Designing a small binder against a bacterial TetR/AcrR family regulator

A lone phenylalanine is the only aromatic residue in the site considered here, a mostly helical surface where leucines and glycines lie among acidic and polar side chains. The site belongs to a bacterial transcriptional regulator of the TetR/AcrR family, and the binder is a helical miniprotein of 89 residues. All structures and outcomes described here come from computation, and none has been measured in an experiment.

Target sequence: MSSREVMGRAMDEPRRRSDGEQTHATILETAMRLASIEGLSSLTIGRLAQEVGVSRSGVFAHFRSKQRLQQETIAAAQEVFEREVLGPGLDAPEGLAQLEGFCEAYLSYVERGVFPGGCFFAQLLAEFDGPDGPIHDEVATFQQGGVALLEGLITTAQQQGELDAGVDPGQLAFELYAALELANYFSTLHRDPAIVDRGRTAVQATIANARPAASTPQADATGPTNTV

Starting binder: MKELEKKILKLIKKFAKSDKSSSQLSKLIRDIAKVIKEFLKIRKKEEVIEEIEEVIEELEENKEKFGLDPADEFFIIFYLRYALRKLRE

Predicted starting complex, target first:
Amino acid sequence: MSSREVMGRAMDEPRRRSDGEQTHATILETAMRLASIEGLSSLTIGRLAQEVGVSRSGVFAHFRSKQRLQQETIAAAQEVFEREVLGPGLDAPEGLAQLEGFCEAYLSYVERGVFPGGCFFAQLLAEFDGPDGPIHDEVATFQQGGVALLEGLITTAQQQGELDAGVDPGQLAFELYAALELANYFSTLHRDPAIVDRGRTAVQATIANARPAASTPQADATGPTNTV
Amino acid sequence: MKELEKKILKLIKKFAKSDKSSSQLSKLIRDIAKVIKEFLKIRKKEEVIEEIEEVIEELEENKEKFGLDPADEFFIIFYLRYALRKLRE
């Protein structure tokens, strides 16, 4: 059975998810919003039941444990990040344009307040950087994936001559990640999306410094100008 | 029937045996994109979608089998999901 046939049927009728599917999705959407503001650790079955307007036993039936709820909330937020950040970056042409596209997509995602508390994964990094456990491991893996993505994009841009071959991809990825994270943190902390523009400036300057050195100046730029 | 899945898994296994550099990861992604494009010329889109879904399932169920570090696995699965999203549009 083809995925197109299933998709076509769902698109052709005014149909709702089953009551269980609608409730499950609504709980996860609410969980992502609350966790971005209050932290994933503060999320409870009771809090969600109140926010969604369903019984505690109803929420429990969907998730069975706080740990399962947390895991599913992370997975749902990862889907959002993939749609809002990673996808738009890959839509750009291969090379430097993709690197710039990912950086801009991330800054836009923060600026638009896709999550009311800022980047969901930045919140998780801060919340789970110390505690040992499966959430720490999952967040560390997600962060490592982001760095690997940036490094790969930098390497591709170097291979195409758009970035200086002598630049260390790991160092540049770290610097770009730092600019993106600080833009998220300060804009969220001060509730001021305009601060994201400082992140854009930092990203642009960091990439500019990584471009190949200008070749020999053109002859028609020979004016006798010297300023100290 | 499973030809696209086999080709993609073969590419992933080749990457796993390489130096796993960022440039090898980028090459892997380009090669997967090329194979998907080639199969779209000769197969129904729905069949291509199904086989990509099976690759994702295989990677998720058999993580230890492929010897991928978690960051590379994350990006490979992300790309496959991105490809699915574009095909479903």
């Amino acid at each position: 059975m083809s995925s197109r046939e299933v998709m076509g049927r769902a698109m052709d009728e005014p149909r709702r998810r089953s009551d269980g599917e609608q409730t499950h999705a609504t709980i996860l959407e609410t969980a992502m919003r609350l966790a971005s503001i209050e932290g994933l650790s503060s999320l409870t079955i009771g809090r969600l039941a109140q926010e969604v307007g369903v019984s505690r036993s109803g929420v429990f039936a969907h998730f069975r444990s706080k740990q399962r709820l947390q895991q599913e909330t992370i997975a749902a937020a990862q889907e959002v990040f993939e749609r809002e950040v990673l996808g738009p970056g890959l839509d750009a042409p291969e090379g430097l344009a993709q690197l710039e596209g990912f950086c801009e997509a991330y800054l836009s995602y923060v600026e638009r307040g896709v999550f009311p508390g800022g980047c969901f994964f930045a919140q998780l990094l801060a919340e789970f950087d110390g505690p040992d456990g499966p959430i720490h491991d999952e967040v560390a893996t997600f962060q490592q994936g982001g760095v690997a993505l940036l490094e790969g994009l930098i390497t591709t841009a170097q291979q195409q001559g758009e970035l200086d071959a002598g630049v260390d991809p790991g160092q540049l990825a770290f610097e770009l990640y730092a600019a993106l994270e600080l833009a998220n943190y300060f804009s969220t902390l001060h509730r001021d999306p305009a601060i994201v523009d400082r992140g854009r400036t930092a990203v642009q300057a960091t990439i500019a410094n990584a471009r190949p050195a200008a070749s020999t100046p053109q002859a028609d730029a020979t004016g006798p100008t010297n300023t100290v | 029937m499973k030809e696209l899945e086999k080709k993609i898994l073969k590419l992933i296994k080749k990457f796993a045996k390489s130096d796993k550099s960022s440039s090898q990861l980028s090459k892997l992604i380009r090669d997967i994109a090329k194979v998907i494009k080639e199969f779209l010329k000769i197969r129904k889109k729905e069949e291509v979608i199904e086989e990509i879904e099976e690759v994702i399932e295989e990677l998720e169920e058999n993580k230890e089998k492929f010897g991928l570090d978690p960051a590379d696995e994350f990006f490979i699965i992300f790309y496959l999901r991105y490809a699915l999203r574009k095909l479903r549009e």

The starting binder cannot be placed on the target with any confidence. Each round makes one swap in the parent sequence, meaning the best design so far, and is judged against it.

Round 1. Scoring E50R suggests essentially unchanged binding to the target. The swap reverses a charge in the binder's third helix, but the binder finds no reliable placement with either glutamate or arginine there. With no dependable contacts to compare, little can be learned about this position, and the starting binder remains the parent sequence.

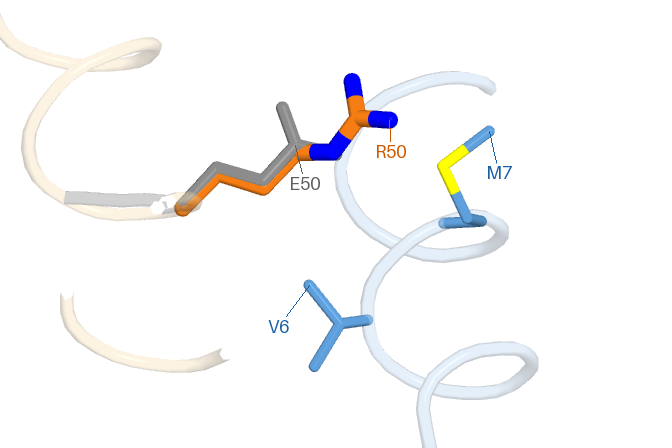
E50R near target V6 and M7, with the old binder laid onto the new pose, the old side chain in gray, the new one in orange and target residues in blue. Throughout, dashed lines are the polar contacts of just the one model drawn; a bond that most other predictions lack is treated as absent in the text.

Round 2. Provided F75V is present, the binder's hold on the target is predicted to tighten greatly. A well-defined complex now appears, with V75, in the binder's fourth helix, resting against target G145, A148 and L149. Glycine and alanine leave a shallow, nonpolar patch on a helix, which a short branched side chain can cover at close range. The phenyl ring may have been too bulky to let the helices meet, although there is no trustworthy earlier structure in which to check this. F75V is carried forward.

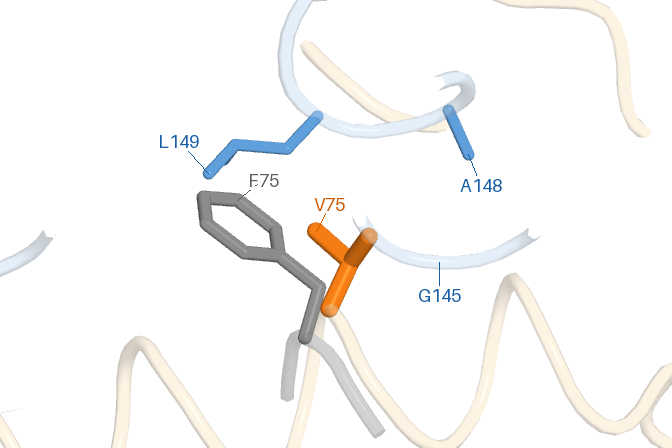
F75V beside target G145, A148 and L149.

Round 3. For binding to the target, R81E is predicted to be severely detrimental. In the parent sequence, R81 of the binder's fourth helix forms a salt bridge with target E82. With glutamate in its place, the model can no longer settle on a position for the binder. The likely reason is that the swap both removes an attraction and brings negative charges face to face, and this round cannot separate those effects. R81 stays.

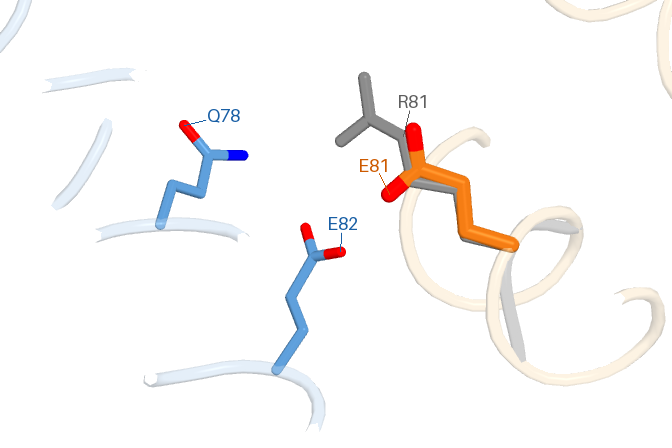
R81E near target Q78 and E82, with the variant laid onto the earlier design's pose.

Round 4. With S26T, predicted binding comes out about equal to that of the parent sequence. S26, in the binder's second helix, hydrogen bonds to target T156, whereas threonine bonds to the backbone of target G152. Elsewhere, binder R30 gains a salt bridge with target E94, binder S22 loses its hydrogen bond and packing with target E151, and binder S23 loses its hydrogen bond to target Q159. This polar part of the interface seems to offer alternative arrangements of similar worth. The swap is not kept.

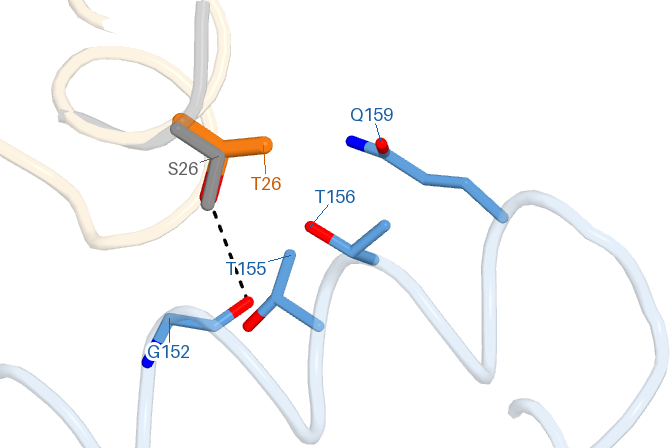
S26T among target G152, T155, T156 and Q159.

Round 5. Scoring F74M suggests better binding to the target. F74, in the binder's fourth helix, lies against target L86, F142 and G145; methionine keeps the contact with F142 and reaches target T141 in place of the others. Binder S22 also trades its hydrogen bond to target E151 for one to T155, and binder V75 loses touch with target A148. The gain is evidently not a matter of touching more residues. A flexible, unbranched side chain may simply fit beside the target's phenylalanine more easily than a rigid ring does. F74M joins F75V in the parent sequence.

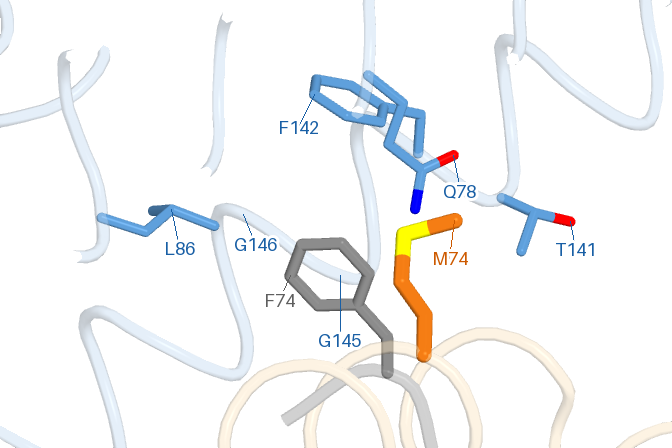
F74M with target Q78, L86, T141, F142, G145 and G146.

Round 6. Provided Y82R is present, the binder's hold is expected to loosen sharply. Binder Y82, in the fourth helix, lies against target G87 and L90 and hydrogen bonds to the backbone of L90 and D91, as well as to the D91 side chain. Arginine replaces all of this with a salt bridge to D91, and the binder shifts on the target. Binder S22 leaves target E151 and T155 for a hydrogen bond to E94, binder S26 loses its bond to target T156, and binder A71 moves against target A148 and L149. Matching the aspartate's charge apparently cannot make up for the ring and hydroxyl, which may help fix the position of the whole binder. Y82 stays.

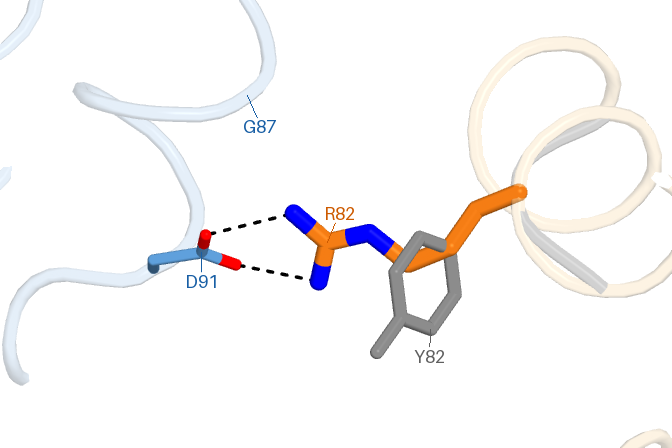
Y82R near target G87 and D91, with the old binder laid onto the new pose.

Round 7. For binding to the target, S22P is predicted to be roughly neutral. S22, in the binder's second helix, touches target E151 and hydrogen bonds to target T155. Proline keeps the E151 contact but has no hydroxyl with which to make the bond. That bond therefore looks dispensable, perhaps because water competes well for it. Proline usually disturbs helices, but it is often tolerated near their start, where this position appears to lie. The parent sequence keeps its serine.

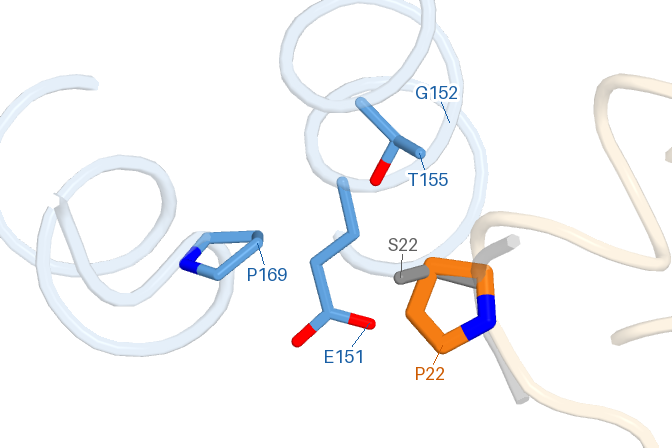
S22P with target E151, G152, T155 and P169.

Round 8. With Y82W, modelled binding comes out weaker than for the parent sequence. At this position in the binder's fourth helix, tryptophan still meets target L90 and hydrogen bonds to target D91. It gives up the tyrosine's contact with target G87 and its bonds to the backbone of L90 and D91. The loss is milder than with arginine, which suggests that an aromatic ring preserves part of the fit. The larger indole, however, carries its donor in a different place and probably cannot reach the same acceptors. The swap is dropped.

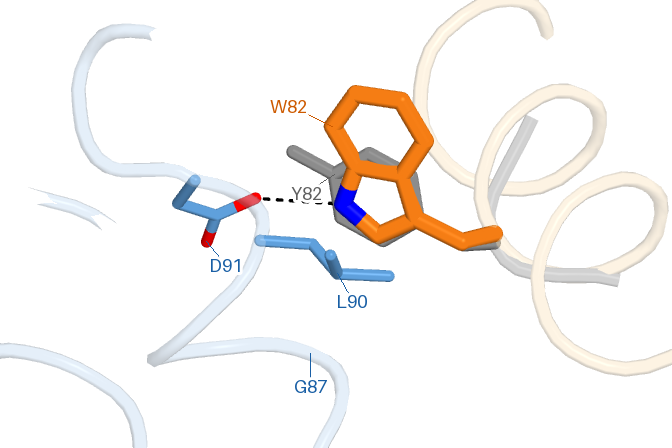
Y82W beside target G87, L90 and D91.

Round 9. Scoring L25Q suggests stronger binding to the target. L25, in the binder's second helix, only grazes target A148, while glutamine hydrogen bonds to that residue's backbone. Binder S26 also gains a hydrogen bond to target Q159, and binder R30 loses its contact with target E94 and its bond to T156. A plausible reading is that an underused nonpolar side chain gives way to an amide of similar reach with a partner available, though the neighbouring changes may contribute too. L25Q is carried forward alongside F74M and F75V.

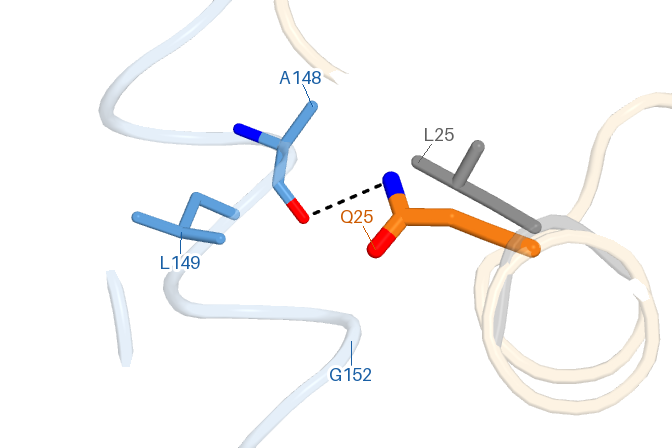
L25Q near target A148, L149 and G152.

Round 10. Provided S22P is present, this time alongside Q25, the binder's hold is predicted to stay much the same. Serine at this position in the second helix again touches target E151 and hydrogen bonds to T155, while proline now rests against both. Nonpolar contact from the ring may stand in for the bond, but round 7 gives a similar outcome without any T155 contact. The simpler inference is that this position does not need a hydroxyl. S22 is retained.

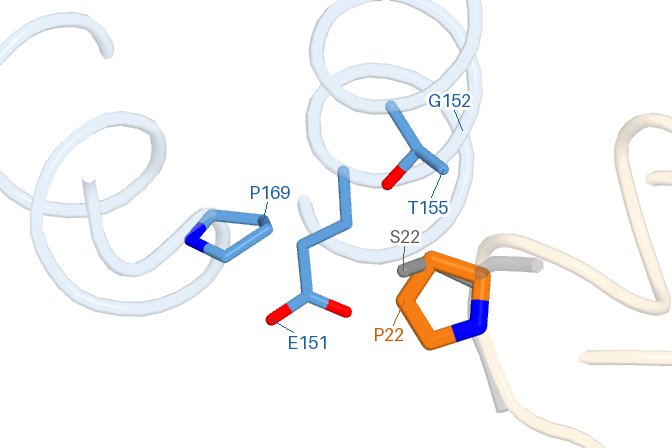
S22P in the Q25 background, with target E151, G152, T155 and P169.

Round 11. For binding to the target, F66Y is computed to be about neutral. The position lies in a binder loop, and neither ring makes lasting contact with the target, so the added hydroxyl has no partner there. Binder F78 picks up a contact with target L149, but this brings no clear benefit. The swap is not adopted.

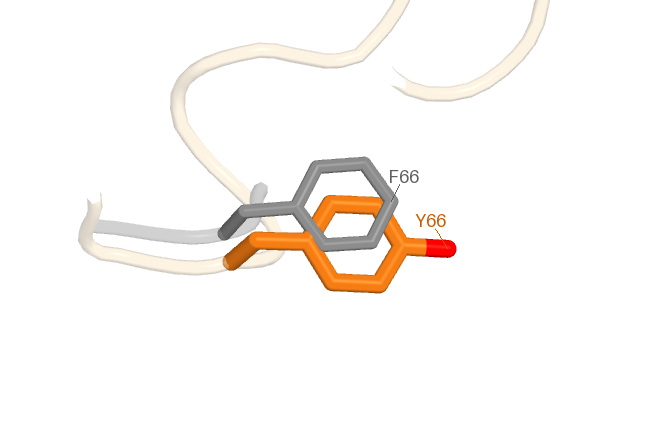
F66Y, with no target residue close enough to be drawn.

Round 12. With S23T, predicted binding comes out about level with the parent sequence. Both serine and threonine, in the binder's second helix, only brush target T155 and Q159. The swap keeps the hydroxyl and adds a methyl group, which seems to find nothing useful to lean on at this margin of the interface. S23 stays.

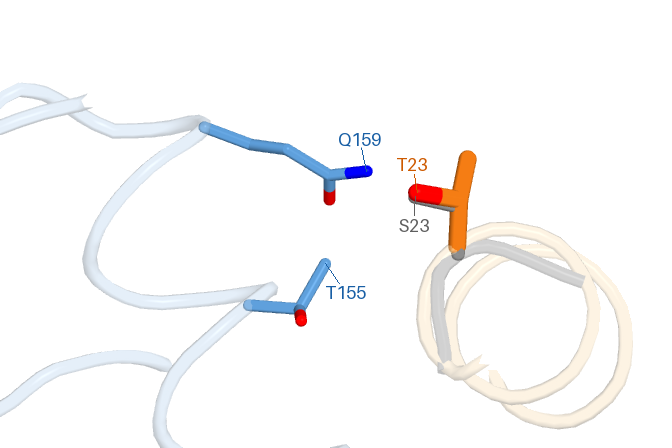
S23T near target T155 and Q159.

Round 13. Scoring K63R suggests no real change in binding to the target. This binder loop position has no persistent contact with the target as either lysine or arginine. The positive charge is conserved, and arginine's greater capacity for hydrogen bonding goes unused across the interface. The parent sequence is unchanged.

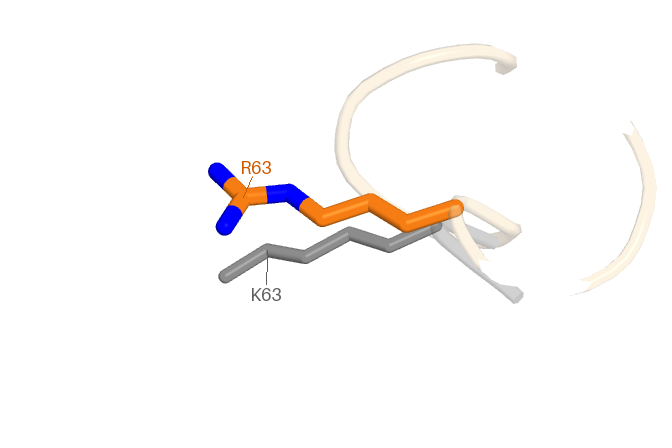
K63R, with no target residue near enough to be shown.

Round 14. Provided Y82F is present, the binder's hold is predicted to loosen. Phenylalanine in the binder's fourth helix lies against target G87, L90 and D91 just as the parent's tyrosine does, but the hydrogen bonds to the D91 side chain and to the backbone of L90 and D91 disappear. Because the side chains differ only by the hydroxyl, this is the cleanest evidence that those bonds matter. Taken with the arginine and tryptophan results, it implies that the site prefers a ring and a precisely placed donor together. Y82 is kept.

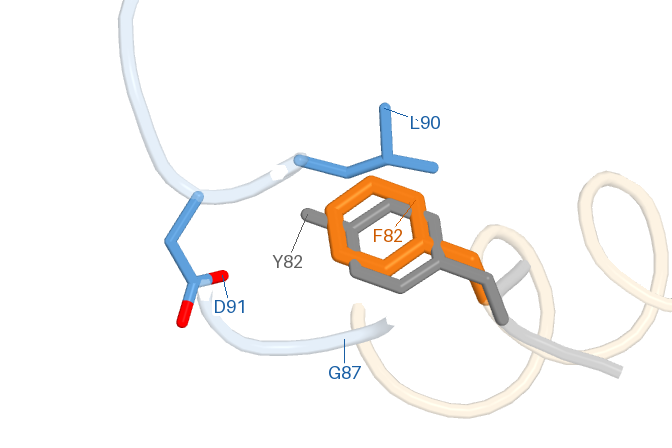
Y82F beside target G87, L90 and D91.

Round 15. For binding to the target, D72N is expected to be close to neutral. D72, in the binder's fourth helix, has no regular partner on the target, and asparagine makes only glancing contact with target A148. Removing a negative charge might seem helpful against an acidic site, but this side chain is probably too peripheral for it to count. The swap is left out.

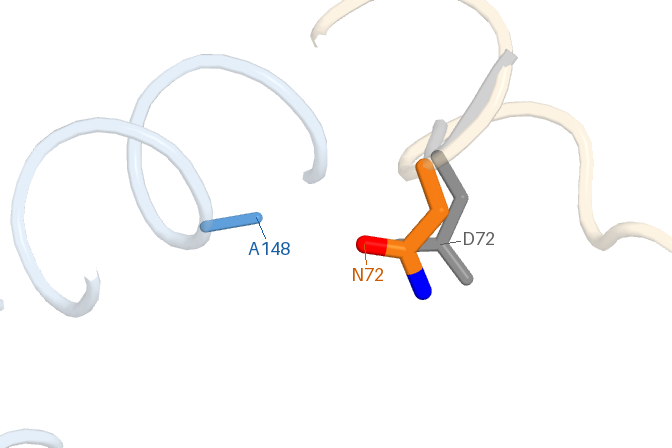
D72N near target A148.

The best design overall is the parent sequence established in round 9, which carries L25Q, F74M and F75V. Its predicted binding is far better than that of the starting binder, and its interface is modelled with confidence.

Final binder: MKELEKKILKLIKKFAKSDKSSSQQSKLIRDIAKVIKEFLKIRKKEEVIEEIEEVIEELEENKEKFGLDPADEMVIIFYLRYALRKLRE

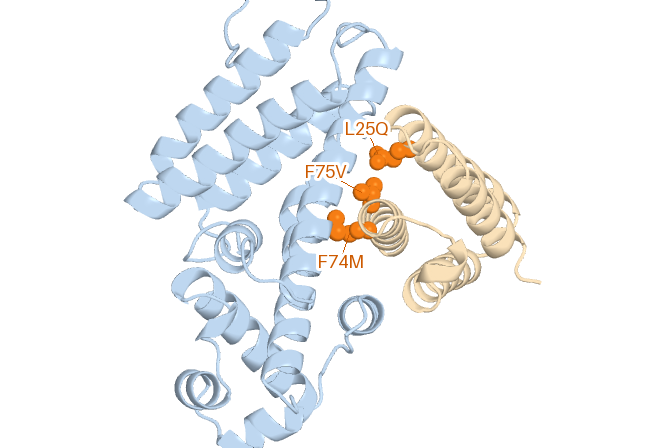
The whole final complex, with the target in pale blue, the binder in pale orange and the side chains that differ from the start as orange spheres.

The predictions favor a binder whose fourth helix lays compact or flexible nonpolar side chains along the target's glycine-bearing surface. Valine at binder position 75 covers target G145 and L149, and methionine at 74 meets target F142; phenylalanine fares worse at both, especially at 75. Around them, binder P70 touches target T141, A71 touches Q144, F78 lies against E82 and L86, and Y79 against L90 and L149, though none of these binder positions is tested by a swap.

The same helix needs specific polar partners for the target's acids. The predictions favor arginine at binder position 81, opposite target E82, and tyrosine at binder position 82, with its ring against target G87 and L90 and its hydroxyl bonded to D91 and the nearby backbone. Binder K86 adds an untested salt bridge to D91. The swaps to avoid are an acid at 81 and arginine, tryptophan or phenylalanine at 82.

On the second helix, the predictions favor glutamine over leucine at binder position 25, where it can bond to the backbone of target A148. Binder S22, S26 and R30 complete a polar edge along target E151, T155, T156 and Q159, and the swaps tried at 22, 23 and 26 suggest that this edge tolerates modest change. Conservative swaps at binder positions 63, 66 and 72, which hardly reach the target, bring no predicted gain.